This site on the PKD domain-containing protein from Tessaracoccus asks a binder to do several things at once. One exposed target strand offers its backbone for pairing, so part of the binder has to lie alongside it as a strand. Next to it is a greasy, aromatic surface that calls for nonpolar side chains. Around these are charged residues of both signs, where a badly placed charge can repel and a well placed one can pair. The binder is a minibinder of 63 residues. All structures here are models, and each effect on binding is a computed judgment, taken from how a structure predictor rates the interface; nothing is measured.

Target sequence: MVSTRWLPAPPEAVQVDPREVALRLLARLDLEAVELGMFPRGDNDVRLSFVGWQNWMWAESPSEKQWGPVTSSDSASGVTVTLRAEVERVEWDMGDGTTVTCGRGTPWSAVRTQGGKNVKSPDCGHMYEEMGTYEVTATSHWAVSWSGAGRSGTLPFTLSRSVDYLVGEYQAVNTNR

Starting binder sequence: NKDDIDMELIIRVSEDEQIRFIYKDGNLRIFRYENGKITEIPKEKVSPTSFEIFEEVKEALAQ

Here is the predicted structure of the unmutated complex.
Amino acid sequence: MVSTRWLPAPPEAVQVDPREVALRLLARLDLEAVELGMFPRGDNDVRLSFVGWQNWMWAESPSEKQWGPVTSSDSASGVTVTLRAEVERVEWDMGDGTTVTCGRGTPWSAVRTQGGKNVKSPDCGHMYEEMGTYEVTATSHWAVSWSGAGRSGTLPFTLSRSVDYLVGEYQAVNTNR
Amino acid sequence: NKDDIDMELIIRVSEDEQIRFIYKDGNLRIFRYENGKITEIPKEKVSPTSFEIFEEVKEALAQ
């Protein structure tokens, strides 16, 4: 091919792709993964979870950059693009081969659990069947939409954060004698 | 009744670590057993979940 010295300008003349503007807008928002809320906390040997215990998961007090909705606009060469981003779901990889799909979840509390009883989360929970240290990963799936220059679209976007989660087991022994 | 029994709640944390709630003569003491070492854990450092399990197990053994 020898005719590469001559290339016509794109029909748009300004060479601005609104999807590329949207990608730059998305990057500029500096969106963040959610912080993992979990109970039992599972973060050390005095706050571990247990085989058979109903664990609760939730997004811990998410900020605007962690959950949205966030809206942003930019103009380039006469083209204005508007982008909106909001978390639509959180996917929890529990580290044991189970994935749980949730919304924000419900923070655990003594009031919600009859004083700390083994009660299922109303909307986002998991029970481990074997002891171990698991890597639990919360992945926020963002609904990102944009519009501009008579066009519109969506952008797939996810953010993840992980913690190690300690699950033990227990037994009791009568020691009278 | 719960003051009439002696018991241990044995929590396996890993192959090399246990937490034991030792209840004897109405007194609860909590210990970490790790790699042949035993250290006492102050009760206030232990989560409510472990105490809930302890009370439930104690009630069950007393019946």

In the starting model, binder residues D6, E8, I10 and R12 pair through their backbones with target residues T175, V173, Q171 and E169. Binder I11 and V13 cover target L48, with I11 also on F50 and V13 also on D45 and L166. From the binder's helix, I53 sits on target F50, W53 and Y170, while E52 forms a salt bridge with target K117. R12 and R32 make salt bridges with target E169 and D45. Binder E17 lies close to D45, a like charge. This design is the first template.

## Variant 1: E17->N, E52->D, I53->M

With E17->N on strand 2 and E52->D and I53->M on the helix, the variant ranks far worse, and the template stays. In the template, E17 sits by target D45, E52 pairs with K117, and I53 packs against F50, W53 and Y170. The variant has no reliable modelled pose, so its new contacts can't be read and the drop can't be assigned to any one mutation.

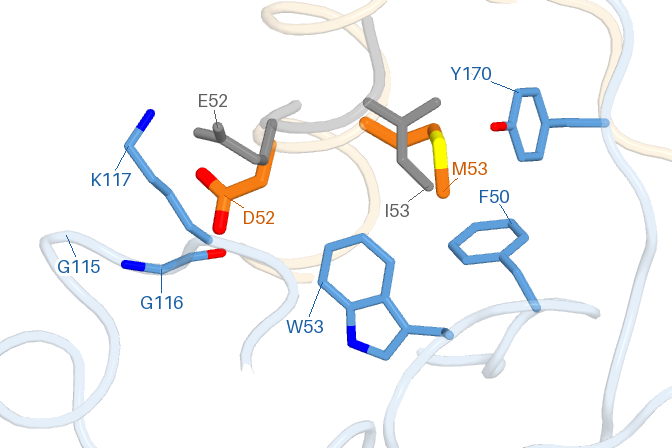
I53->M and E52->D on the binder helix, old side chains gray and new ones orange, with target F50, W53, G115, G116, K117 and Y170 in blue. In every panel, a dashed line is a polar contact in that particular model; the text counts only contacts that most of the models share.

## Variant 2: D6->I, E8->L, I10->Y

The mutations D6->I, E8->L and I10->Y all fall on the binder segment that runs along the target strand. Together they are predicted to be deleterious, and the template is kept. L8 and Y10 hold their backbone pairing with V173 and Q171, and Y10 still packs on Q171. I6, however, loses the backbone hydrogen bonds that D6 makes to T175 and N176, leaving only a light touch on N174 and T175. That loss may explain much of the decline, though the mutations aren't separated.

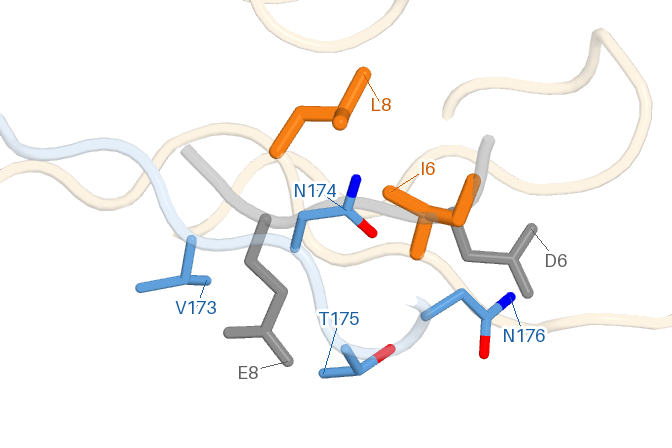
D6->I and E8->L beside target V173, N174, T175 and N176.

## Variant 3: V46->M, I53->V

V46->M lies in the loop before the binder's helix, and I53->V lies on the helix. Predicted affinity increases, and this variant becomes the template. Binder M46 still packs on the target's own V46, and V53 still covers F50, W53 and Y170. Nearby, E52 now also reaches W53 and V57 reaches Y170, while binder I41 loses its contact with target V46. The nonpolar character of both positions is preserved, which likely helps them fit; the pair doesn't show which one matters more.

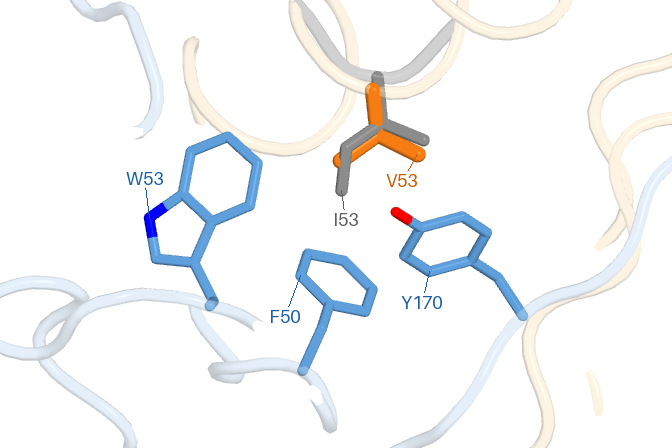
I53->V on the binder helix, facing target F50, W53 and Y170.

## Variant 4: I5->L, E52->D

I5->L sits in the binder's opening loop and E52->D on its helix. This variant is less likely to bind, by the model, so the template is unchanged. Residue 5 only grazes N174 and N176 with either side chain. At position 52 the change is clearer: E52 packs on W53, G116 and K117 and pairs with K117, whereas D52 merely brushes G115 and G116. Aspartate is shorter, so the lost salt bridge is a plausible cause. New contacts from D4 to N176 and E8 to T175 don't make up for it.

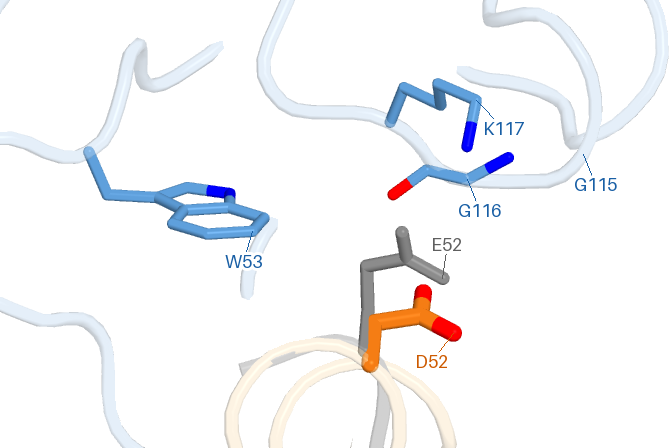
E52->D on the binder helix, near target W53, G115, G116 and K117.

## Variant 5: E8->K, E52->V

E8->K is on strand 1 and E52->V on the helix. The model ranks this variant better, and it becomes the template. K8 keeps the backbone pairing with V173 and adds side-chain packing on V173 and T175. V52 gives up the salt bridge with K117 and the contact with W53, but still packs on G116. The salt bridge is therefore not indispensable in the model; the added packing by K8 may compensate, though the two effects can't be told apart.

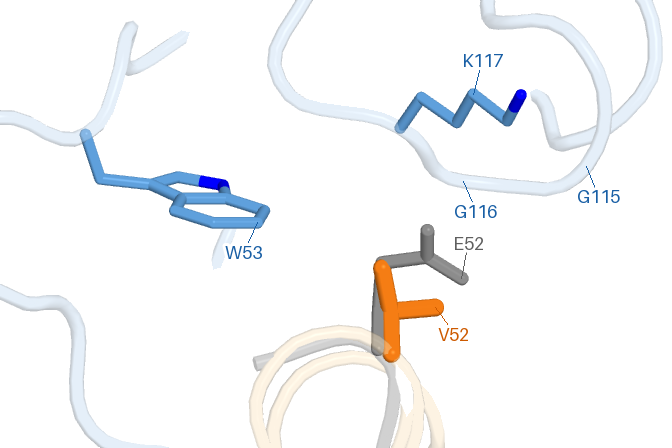
E52->V on the binder helix, near target W53, G115, G116 and K117.

## Variant 6: L9->Y, I11->V

L9->Y and I11->V are neighbors on strand 1. Predicted affinity decreases sharply, and the template stands. Yet Y9 still packs on Y170, and V11 still packs on L48 and F50. The losses lie alongside: K8 no longer packs on V173 and T175, nor I10 on Q171, while T49 gains F39. A bulkier, more polar residue 9 may disturb this strand, but the contacts don't fully account for so large a fall.

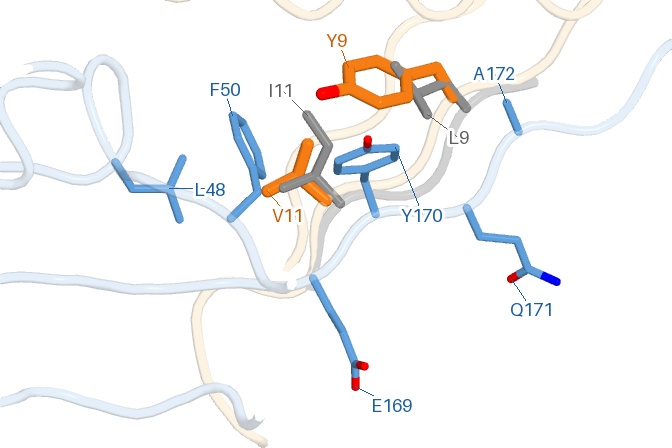
I11->V and L9->Y on binder strand 1, with target L48, F50, E169, Y170, Q171 and A172.

## Variant 7: I11->Y, T49->Y

Here I11->Y on strand 1 is combined with T49->Y at the start of the helix. The result ranks far worse, so the template remains. I11 rests on L48 and F50, and T49 on F50 and W53, so both mutations put a large aromatic ring against the same patch. Crowding is a reasonable inference, but the variant's pose is too uncertain to show it.

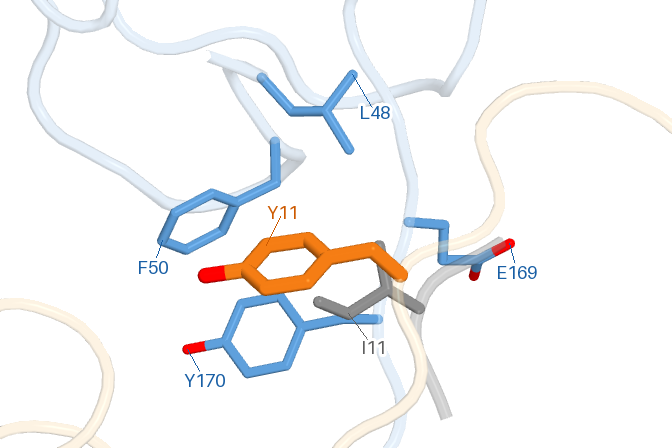
I11->Y on binder strand 1, with target L48, F50, E169 and Y170.

## Variant 8: R12->G, E17->D

R12->G is on strand 1 and E17->D on strand 2. The pair is predicted to be strongly deleterious, and the template is not replaced. R12 packs on M131 and E169 and forms a salt bridge with E169; glycine has no side chain to do either. E17->D keeps a negative charge near D45. Losing the arginine is the likelier cause, although no trustworthy pose confirms it.

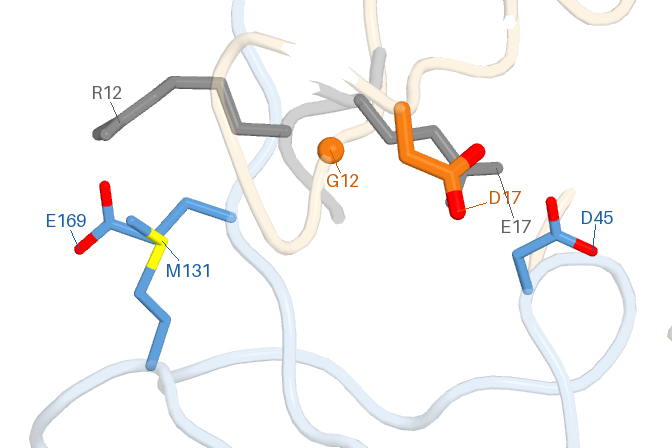
R12->G and E17->D on the binder strands, with target D45, M131 and E169.

## Variant 9: I10->Y, V53->M

I10->Y is on strand 1 and V53->M on the helix. By the model this variant is much less likely to bind, and the template carries on. Y10 keeps both its backbone pairing with Q171 and its packing there. M53 holds W53 and Y170 but loses F50, and T49 loses F50 as well. D6 also drops a backbone hydrogen bond to N176, and R12 its packing on E169. Weaker cover of F50 may contribute, with the share of each mutation unresolved.

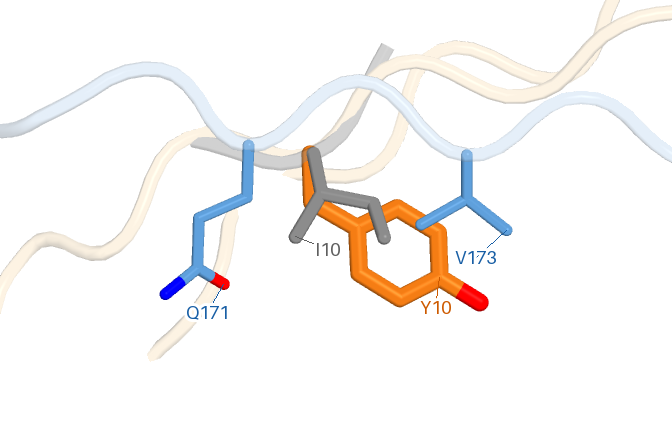
I10->Y on binder strand 1, beside target Q171 and V173.

## Variant 10: S47->G, P48->R, V53->I

S47->G and P48->R fall where the loop meets the helix, and V53->I restores the original helix residue. Predicted affinity increases, and the variant becomes the template. G47 keeps the backbone pairing with target V46 while losing contact with target R47. R48 packs on W108, where P48 had no steady partner. I53 covers F50, W53 and Y170 just as V53 does. The new contact with W108 is a plausible gain, but it isn't tested alone.

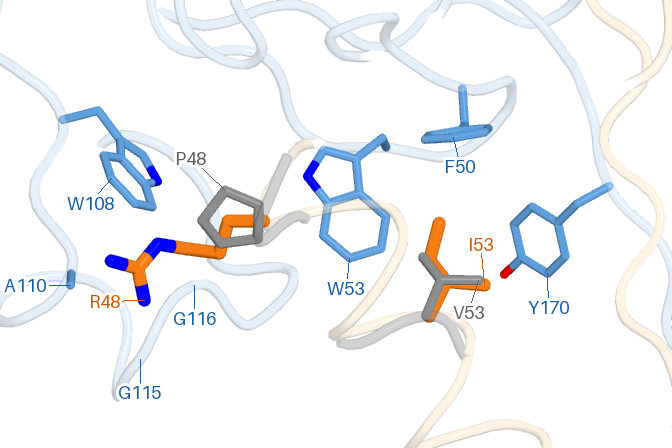
V53->I and P48->R on the binder helix, with target F50, W53, W108, A110, G115, G116 and Y170.

## Variant 11: I5->V, Y23->R

I5->V is in the opening loop and Y23->R on strand 2. The variant ranks far worse, and the template holds. I5 barely grazes N176, and Y23 has no steady contact with the target. Nothing at the interface explains the size of this drop, and the variant's own pose is unreliable.

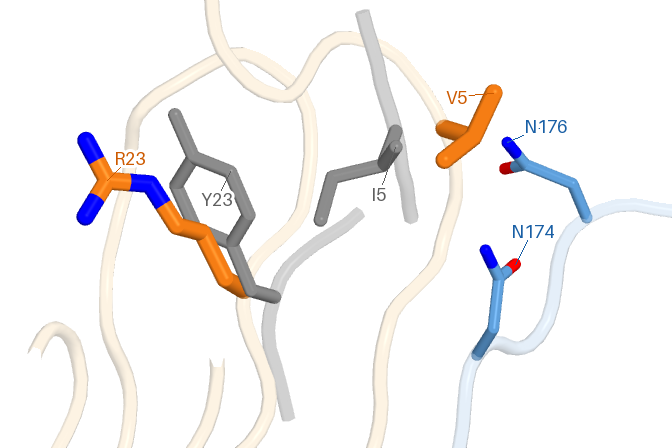
I5->V and Y23->R laid onto the earlier design's pose, with target N174 and N176.

## Variant 12: K8->E, E17->K, L61->F

This variant combines K8->E on strand 1, E17->K on strand 2 and L61->F near the helix end. It is predicted to be neutral, and the template is retained. E8 keeps the backbone pairing with V173 but loses the side-chain packing on V173 and T175. K17 turns a like charge near D45 into a salt bridge, and F61 extends packing from N174 to A172 and V173. These gains and losses may offset each other.

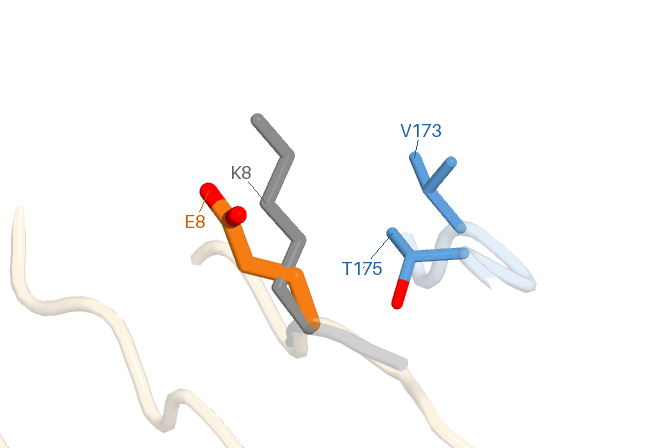
K8->E on binder strand 1, beside target V173 and T175.

## Variant 13: K2->I, D6->N

K2->I and D6->N both lie in the opening loop. Predicted affinity is essentially unchanged, so the template stays in place. Residue 2 has no steady target contact before or after. N6 keeps the backbone hydrogen bonds to T175 and N176 and the packing on T175, which suggests that the aspartate's charge matters little here.

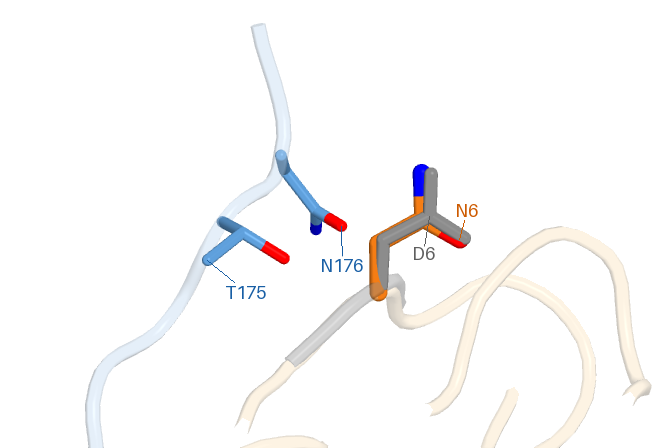
D6->N in the binder's opening loop, beside target T175 and N176.

## Variant 14: D3->K, E17->K, L61->F

D3->K joins E17->K and L61->F. The model sees no real difference in binding, and the template is kept. K3, like D3, has no steady partner. K17 again pairs with D45, and F61 again spreads over A172, V173 and N174. These contacts look favorable, yet they bring no predicted gain.

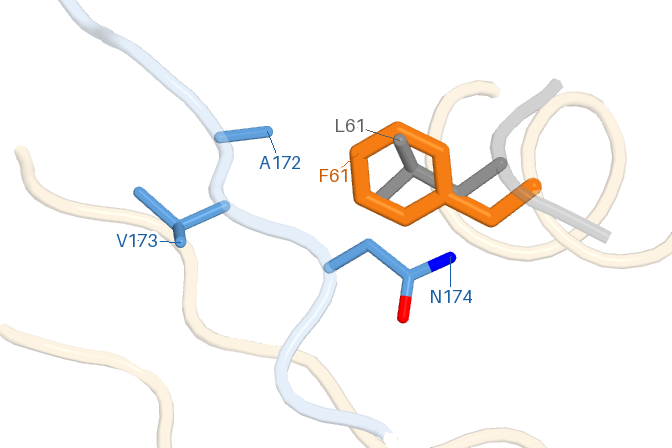
L61->F near the end of the binder helix, with target A172, V173 and N174.

## Variant 15: D6->N, L61->F

D6->N in the opening loop is paired with L61->F on the helix. The variant ranks level with the template, which is not replaced. N6 preserves every contact of D6, and F61 adds A172 and V173 to N174. The larger ring touches more of the target without improving the prediction.

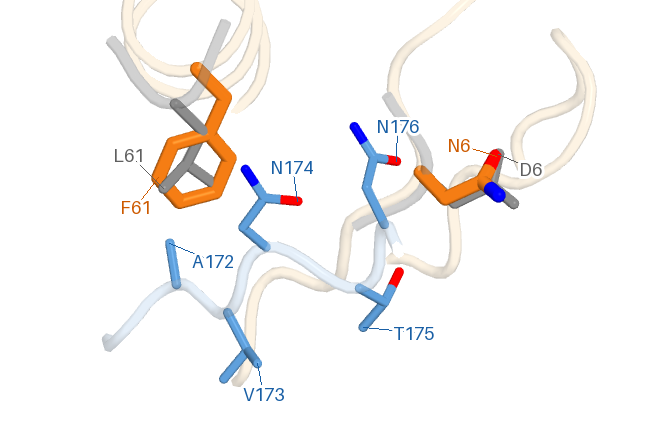
D6->N and L61->F on the binder, with target A172, V173, N174, T175 and N176.

## Variant 16: V13->F, R48->Y

V13->F is on strand 1 and R48->Y at the start of the helix. Predicted affinity decreases, and the template remains. F13 keeps D45, L48 and L166. Y48 adds F39, G115 and G116 to W108, and its side chain hydrogen-bonds to the backbone of G115. Meanwhile R12 loses packing on E169 and E17 on D45. The bulkier F13 may disturb these neighbors, but the pair leaves this open.

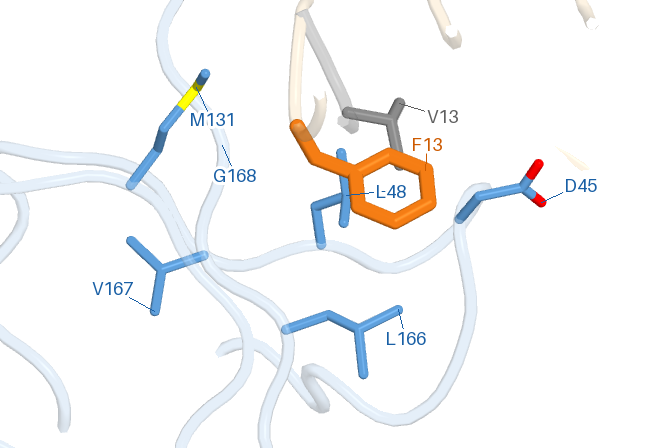
V13->F on binder strand 1, with target D45, L48, M131, L166, V167 and G168.

## The best design

The best design is the template set by variant 10. It is predicted to bind far better than the starting design, from which it differs by E8->K, V46->M, S47->G, P48->R and E52->V.

Final binder sequence: NKDDIDMKLIIRVSEDEQIRFIYKDGNLRIFRYENGKITEIPKEKMGRTSFVIFEEVKEALAQ

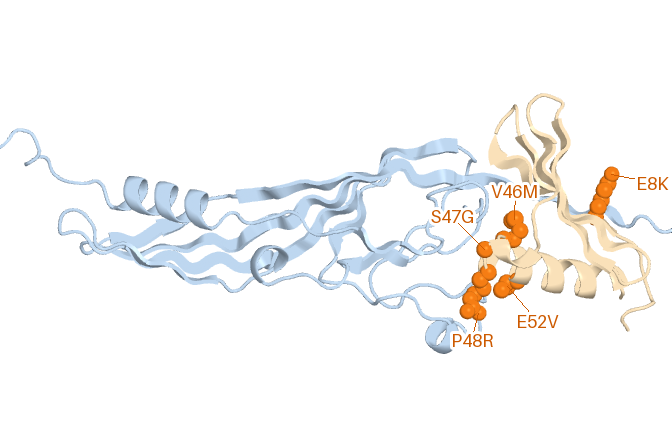
The whole final complex, target pale blue and binder pale orange, with side chains that differ from the start shown as orange spheres.

## What this target wants from a binder

The predictions favor a binder strand that pairs with the target from E169 to T175. D6 and N6 both keep that pairing; I6 weakens it in a variant that ranks worse. At position 8, lysine adds packing, but a return to glutamate is neutral alongside two other mutations.

Medium-sized nonpolar residues suit the greasy surface: L9 on Y170, I10 on Q171, I11 on L48 and F50, and V13 on L48 and L166. Tyrosine at 9, 10 or 11, valine at 11 and phenylalanine at 13 appear only in variants that rank worse, always with other mutations. On the helix, isoleucine and valine both serve at 53, while methionine appears only in losing combinations.

For charge, R12 opposite E169 looks worth keeping. At position 17, lysine pairs with D45 but brings no predicted gain. At 52, glutamate and valine are both workable, whereas aspartate features only in variants that rank worse. R48 on W108 and M46 on target V46 belong to improved combinations, though neither is proven alone.

Extra contact is not a goal in itself: F61 and Y48 both touch more of the target without a predicted benefit. Positions 5 and 23 deserve caution too, since a variant changing both falls sharply for reasons the interface doesn't show.